Designing a nanobody against a bacterial outer membrane lipoprotein-sorting protein

The surface this nanobody covers on its target, a bacterial outer membrane lipoprotein-sorting protein, consists of largely hydrophobic strands and of loops carrying several acidic residues.

Target sequence: MGASNEFIEEYNSVRLNDEKKEGRACYKLELTRKPESSAGYSRLVVWVDKEYLVPLMIDYYHDDDPELWEKQLILSEIQLIDGIYTPMKVVMYNKLDATHTSMEITDITYEVDLPDDLFTEMGMQK

Starting nanobody: QVQLVESGGGSVQPGESLRLSCQASGRIIILGDMAWYRQAPGKQRELVARISFDGDTKYGDSAWGRFTISRDNTRNTVYLQMTSLNVEDTAVYYCNGEIQAILRLGSPATYWGRGTQVTVSS

Modelled complex:
Amino acid sequence: MGASNEFIEEYNSVRLNDEKKEGRACYKLELTRKPESSAGYSRLVVWVDKEYLVPLMIDYYHDDDPELWEKQLILSEIQLIDGIYTPMKVVMYNKLDATHTSMEITDITYEVDLPDDLFTEMGMQK
Amino acid sequence: QVQLVESGGGSVQPGESLRLSCQASGRIIILGDMAWYRQAPGKQRELVARISFDGDTKYGDSAWGRFTISRDNTRNTVYLQMTSLNVEDTAVYYCNGEIQAILRLGSPATYWGRGTQVTVSS
């Protein structure tokens, strides 16, 4: 049952002061990698839109140096798909080599019975 | 439930190749790192290879020049091309993915697949 979805939280989460991003009110979270974690970034900073409860921006800090800003993910073009607010454009900027990778989502559908844990865990942080 | 499903394992002879695949069940978008780990009997699970959303890779010592990780972001799929396999590569290979939920999660979580067996024997 749960073995097929072994779920591991890789980061300790601390809520920081709220901020606006692109005119939208956001929760701001600092995520620090747990000592036993296999995650590839030492620290993340996440801005979560308060109305839609989706991340708008994530800063990633280098595996070996929590002060080295390595990458930034920007999520935009939010659409309501099957009752779920979905960013349809995703851009990852690599700050170390000044490159970026983008993806535009054009056809996505959600299963009718999506797991509540994808939504409820975020909602608990309000 | 989100599940990561590995495929492509099997039995091969030394020197042969295998290609492993791992795909998330359902239609979700994985924005974090995806990786392959392996665990041989009596050993600890070890990193084989990791790849970021934008294509940066890291290889464990066991993969030394023989294995290649790649990903297809639109399919939420990660691949491991294994060549020049030897008996020491016999293990269960596990996929994992850091799922930054586009949907409502502020904190990413790492999900693990159930694994696929790779056996190398003469």

All structures and outcomes here are computed, and none has been confirmed by experiment. Numbering runs sequentially along each chain, without an antibody scheme. Mutations are always in the binder, and each variant is built from and compared with the template, the best design so far.

Would R104L with P108T, both in CDR3, tighten or loosen the grip on the target? Result: Loosen it greatly, the prediction says. Binder Arg104 rests on target Met122, and Pro108 on target Tyr11, Leu31 and Leu44. The variant has no reliable pose. Polar threonine may suit that hydrophobic patch poorly, though either mutation could be responsible.

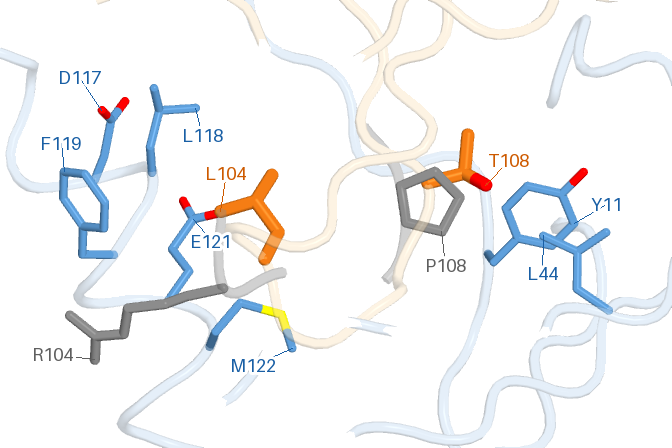
R104L and P108T on the earlier pose, with old side chains gray, new ones orange and target residues, including Tyr11, Leu44 and Met122, blue. The close-ups each come from a single predicted structure, whose polar contacts are dashed; a bond that most other predictions lack is treated as absent in the text.

True or false: I102Y with P108N would outperform the template. Result: False, it is predicted to underperform. The mutations replace Ile102, which lies against target Thr86 and Pro87, and again Pro108. No dependable pose emerges, perhaps because two nonpolar contacts become more polar.

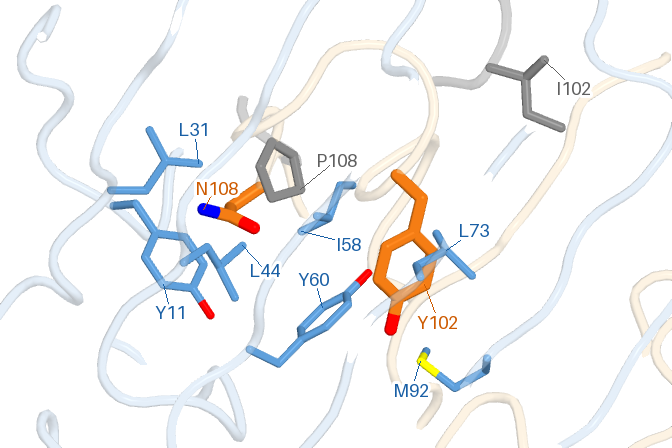
I102Y and P108N on the earlier pose, near target Tyr11, Leu44 and Tyr60.

Do you think I102P with A109V pushes affinity up or down? Result: Up, by prediction, and this becomes the template. Pro102 gives up target Thr86 and Pro87 and only grazes Ile84, while the larger Val109 keeps target Phe7 and adds Glu9. The pose shifts, moving binder Ile29 from target Ile108 to Pro87. Proline may usefully stiffen CDR3, but the credit cannot be divided.

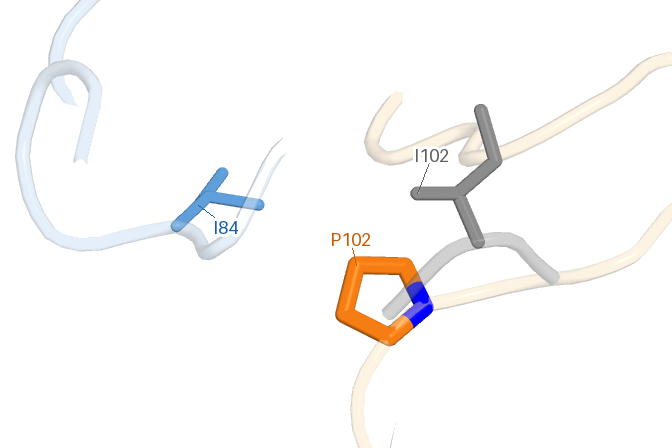
I102P beside target Ile84, with the old binder on the new pose.

Would D56R with T110N strengthen or weaken the hold? Result: Weaken it sharply, as modelled. In CDR2, Asp56 forms a salt bridge with target Lys71 and a hydrogen bond with Asn94. Thr110 bonds to target Glu10 and the backbone of Ile8. The variant cannot be placed with confidence, and repulsion between arginine and target Lys71 is one plausible cause.

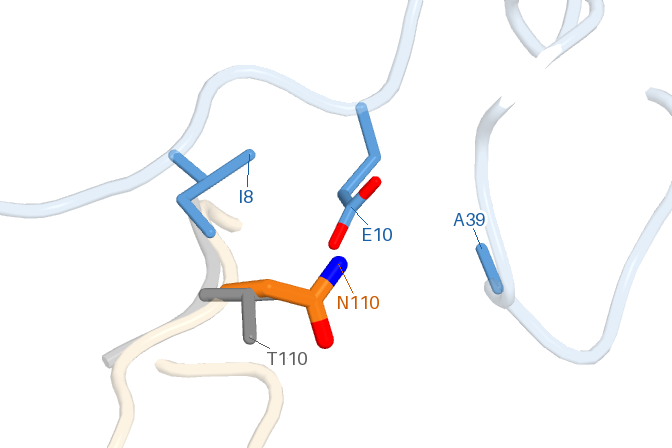
T110N on the earlier pose, near target Ile8, Glu10 and Ala39.

True or false: V109A with T110D would bind better than the template. Result: False, computed binding is far worse. Alanine shortens the side chain lying on target Phe7 and Glu9, and no trustworthy pose remains. Since the starting design tolerates Ala109, suspicion falls on Asp110, whose charge may repel target Glu10.

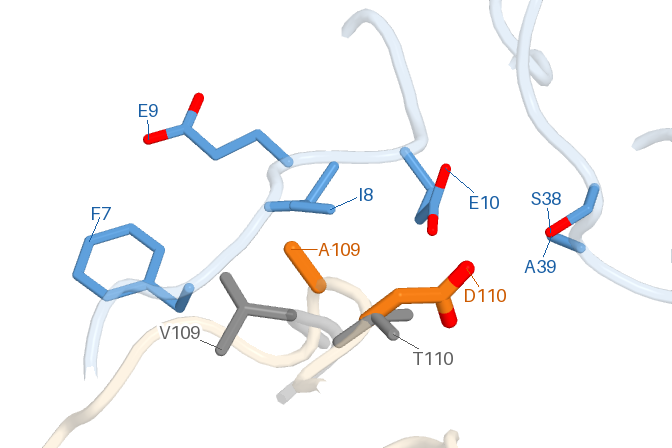
V109A and T110D on the earlier pose, along target Phe7 through Glu10.

Which way would you expect D33L with D56G to move affinity? Result: Far down, in the prediction. Leucine cannot make the hydrogen bond from Asp33, in CDR1, to target Tyr41, and glycine cannot pair with target Lys71. The pose becomes uncertain, suggesting that these polar links help orient the binder.

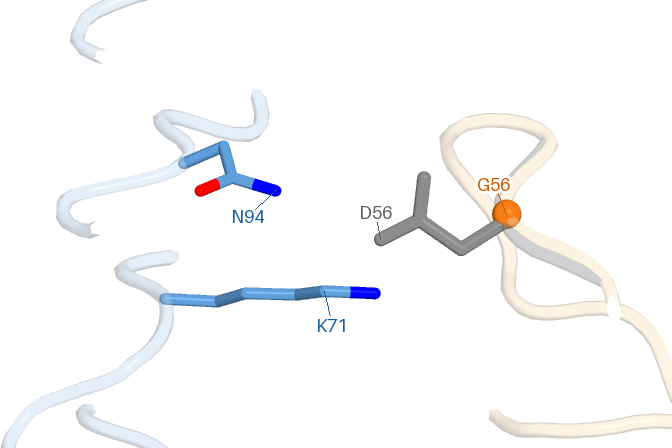
D56G on the earlier pose, near target Lys71 and Asn94.

Would P102V with V109I tighten or loosen the grip? Result: The modelled grip is much looser. Val102 reaches target Tyr110, but Ile109 leaves target Phe7 and Glu9 for Ala3. In the shifted pose, binder Pro108 also loses target Tyr11, so the larger side chains may unseat this stretch of CDR3.

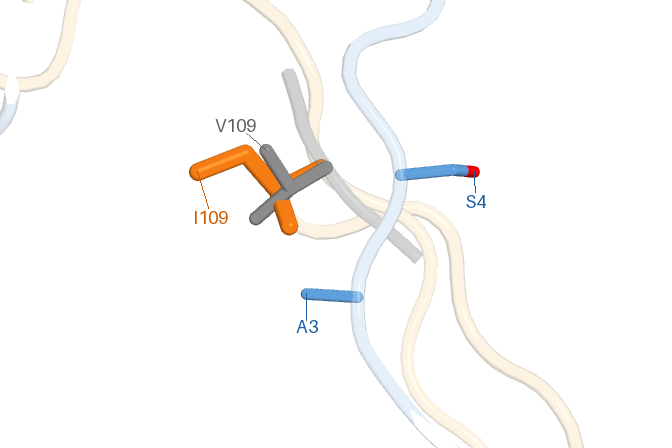
V109I near target Ala3 and Ser4, with the old binder on the new pose.

True or false: D33N with L103F would beat the template. Result: False, it is expected to fall far behind. Phe103 finds target Pro87, where leucine has no stable partner, but Asn33 loses the bond to target Tyr41. The binder sits differently altogether, and the new aromatic contact apparently cannot compensate.

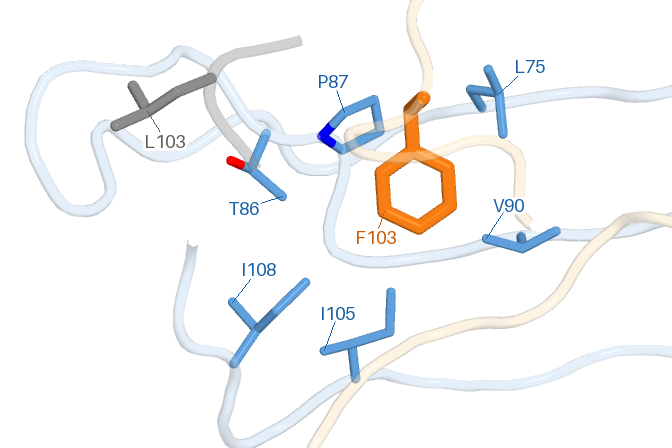
L103F near target Leu75, Pro87 and Val90, with the old binder on the new pose.

In your view, does L105W with T110W raise or lower affinity? Result: It lowers predicted affinity. Like leucine, Trp105 only skims the target. Trp110 keeps the backbone bond to target Ile8 and reaches Tyr11, but loses the hydrogen bond to Glu10. Binder Pro108 slips off target Tyr11, possibly displaced by the added bulk.

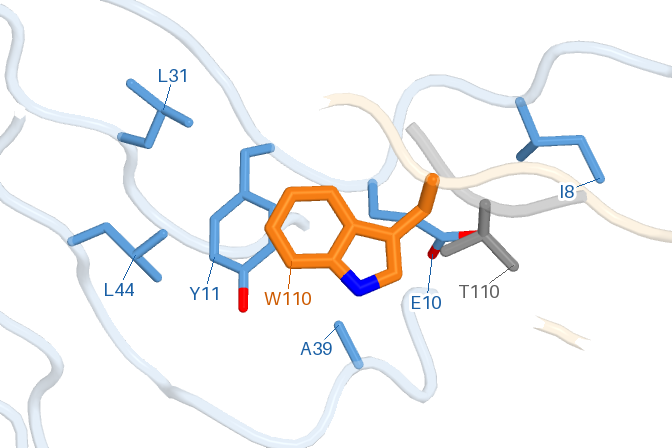
T110W among target Ile8, Glu10 and Tyr11.

Would I30V with L105E firm up or slacken the hold? Result: Firm it up, as computed, and both mutations enter the template. In CDR1, the smaller Val30 keeps target Val90 but loses Leu73. Glu105 trades a faint touch on target Leu53 for a place near the like-charged Glu9. These contacts do not explain the gain.

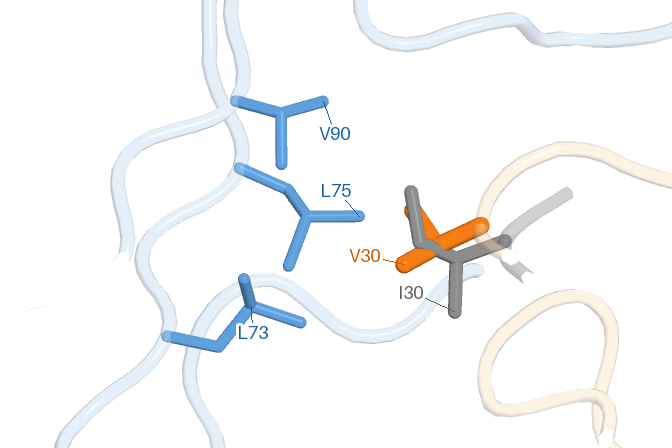
I30V beside target Leu73, Leu75 and Val90.

True or false: E105Y with T110V would improve on the template. Result: False, predicted binding is weaker. Tyr105 finds no lasting partner. Val110 preserves the backbone bond to target Ile8 and the contact with Glu10, but lacks the hydroxyl to hydrogen-bond with that glutamate. This hints that threonine offers more than shape.

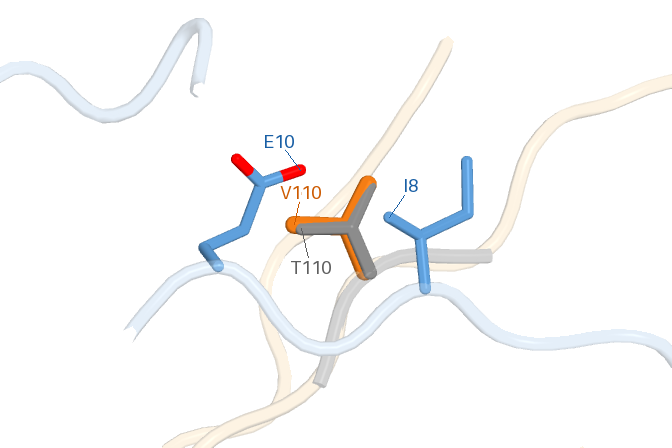
T110V beside target Ile8 and Glu10.

Does F53L with G106T send affinity up or down? Result: Steeply down, as modelled. In CDR2, Phe53 spans target Val90, Met92 and Met103, whereas leucine reaches only the methionines. Thr106, like glycine, hardly meets the target. The pose shifts, parting binder Val30 from target Val90 and binder Gln100 from target Tyr60. The broad ring may cover these strands better.

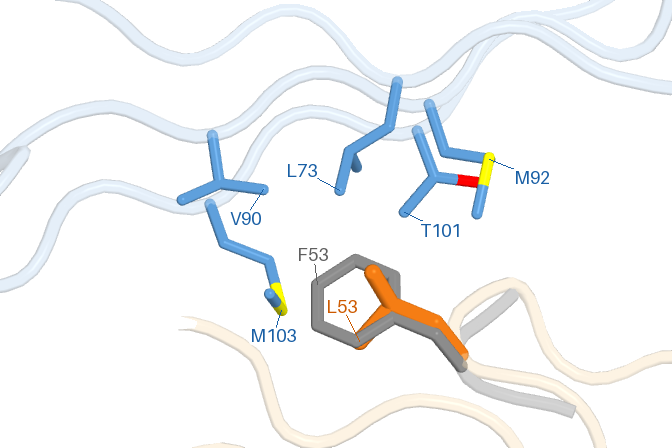
F53L against target Val90, Met92 and Met103.

Would V30K with Q100P tighten or loosen the grip? Result: Loosen it severely, by prediction. Lysine brings a charge to the position facing hydrophobic target Val90, and proline removes the Gln100 side chain that hydrogen-bonds to target Tyr60. Either could explain why no convincing pose is found.

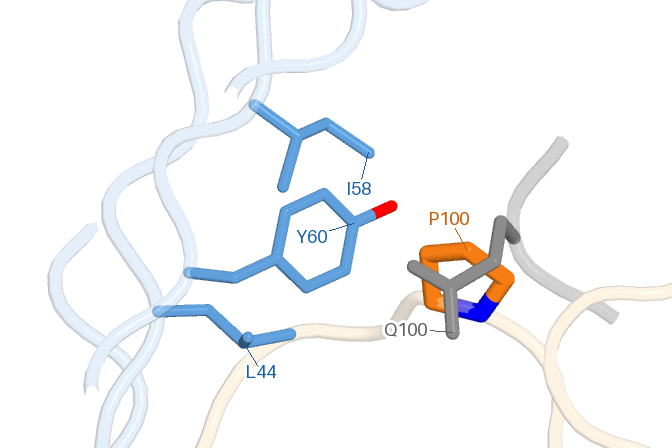
Q100P on the earlier pose, near target Leu44, Ile58 and Tyr60.

True or false: G26Y with G106P would outdo the template. Result: False, it is computed to bind less well. Both glycines make little contact, while Tyr26 brushes target Glu111 and Pro106 settles on target Leu29 and Val48. However, binder Val30 and Gln100 lose their partners as the pose moves, which may outweigh the gains.

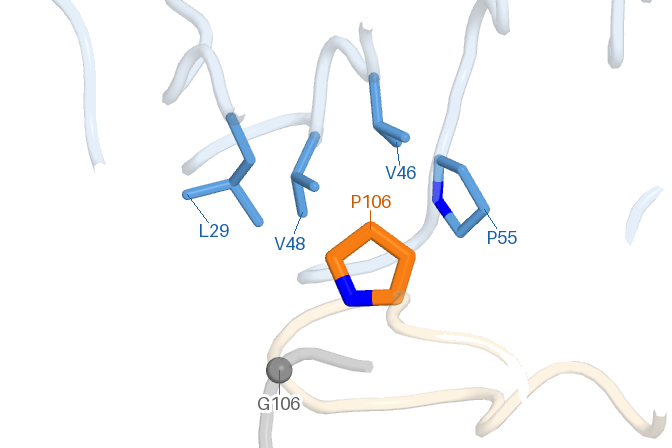
G106P near target Leu29 and Val48, with the old binder on the new pose.

What is your guess for R104K with P108V, higher affinity or lower? Result: Much lower predicted affinity. Lys104 drops arginine's contact with target Phe7. Val108 gains a backbone bond to target Glu10 and keeps Tyr11 and Leu31, but loses Leu44. Binder Val30 and Gln100 again lose their contacts, so hydrophobicity alone may not substitute for proline's ring.

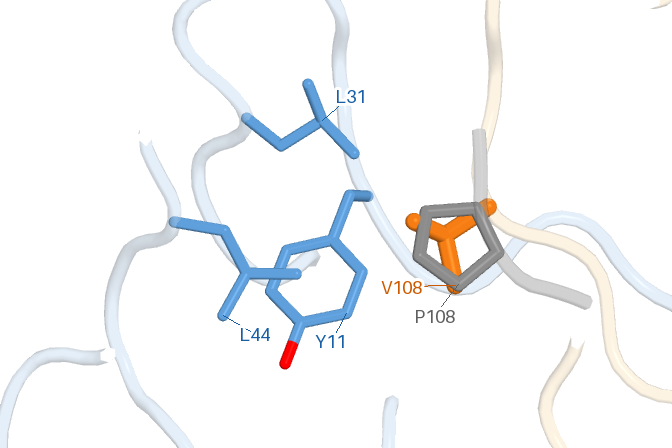
P108V against target Tyr11, Leu31 and Leu44.

Would D33F with D54S strengthen or weaken binding? Result: Weaken it greatly, as computed. Asp33 now only grazes target Gly40 and Tyr41, while Asp54 lies on target Met92 and forms a salt bridge with Lys71. No secure pose results, perhaps through the lost charge pair or crowding by phenylalanine.

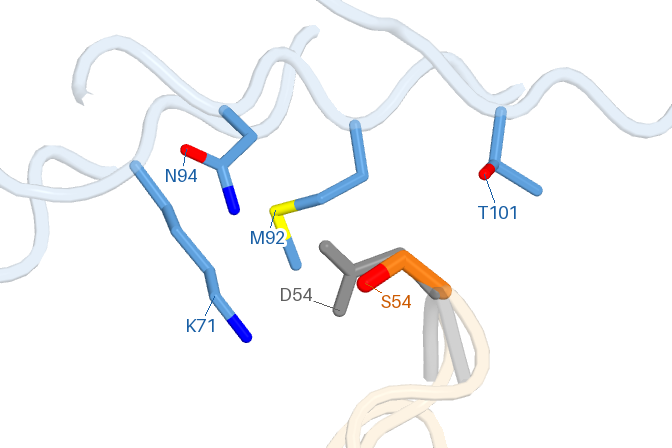
D54S on the earlier pose, near target Lys71, Met92 and Asn94.

True or false: I29W with E98F would surpass the template. Result: False, it is predicted to fall short. Trp29 keeps target Pro87 and adds Val54, Pro55 and a hydrogen bond to Tyr110. Phe98 presses on target Tyr11 and Leu44, where glutamate makes little contact. Yet the pose shifts, and binder Arg27, Gln100 and Ala101 lose packing, so the rings may cost more than they add.

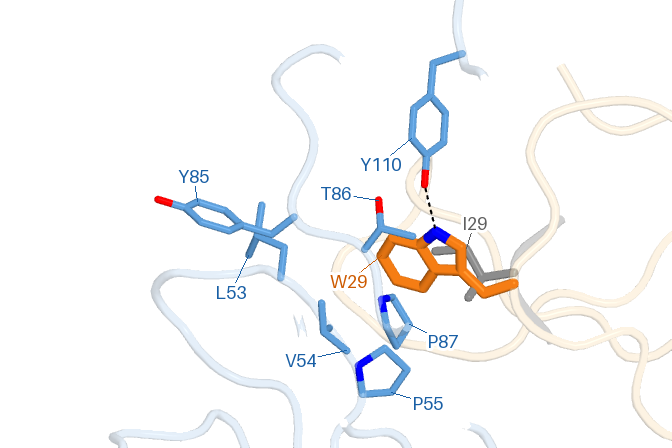
I29W among target Val54, Pro55, Pro87 and Tyr110.

Would you say I28V with Y111F moves affinity up or down? Result: Far down, in the prediction. Val28, like isoleucine, just brushes target Tyr110. Phe111 keeps target Phe7 but loses Glu6, and a shifted pose separates binder Val30 and Gln100 from their partners. Tyrosine's hydroxyl may help position CDR3, though the local changes seem small for such a drop.

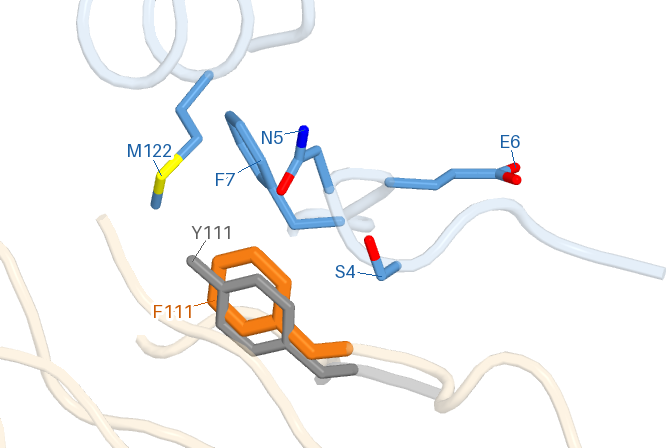
Y111F beside target Glu6 and Phe7.

The best design overall carries I30V, I102P, L105E and A109V. It is predicted to bind far better than the start, with moderate confidence in its interface.

Final sequence: QVQLVESGGGSVQPGESLRLSCQASGRIIVLGDMAWYRQAPGKQRELVARISFDGDTKYGDSAWGRFTISRDNTRNTVYLQMTSLNVEDTAVYYCNGEIQAPLREGSPVTYWGRGTQVTVSS

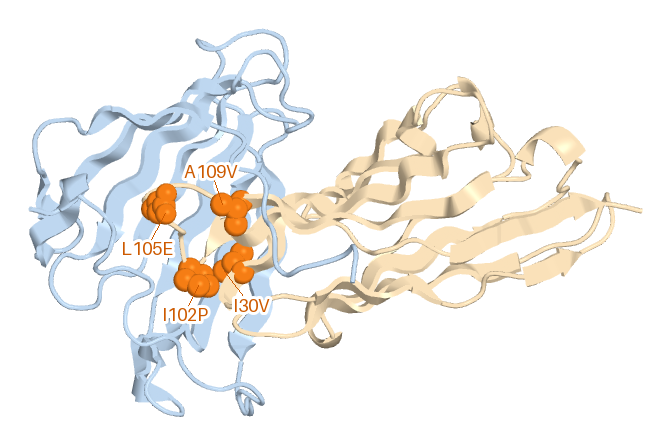
The final complex, with the target pale blue, the binder pale orange and side chains that differ from the start as orange spheres.

What does this target want from a binder? Because the mutations come in pairs, preferences at single positions are inferences. In CDR3, the predictions favor a rigid Pro108 on target Tyr11, Leu31 and Leu44, a compact Val109 and an aromatic Tyr111 on target Phe7, and Thr110, whose backbone bonds to target Ile8 and whose hydroxyl suits Glu10. They also favor a hydrogen-bonding Gln100 facing target Tyr60.

In the other loops, they favor modest hydrophobic side chains at binder positions 29 and 30 against target Pro87 and Val90, an aromatic Phe53 across target Val90, Met92 and Met103, and acidic Asp54 and Asp56 around target Lys71. They weigh against replacing binder Asp33, Pro108 or Thr110, removing those salt bridges, and adding bulk that wins new contacts while pulling established ones apart.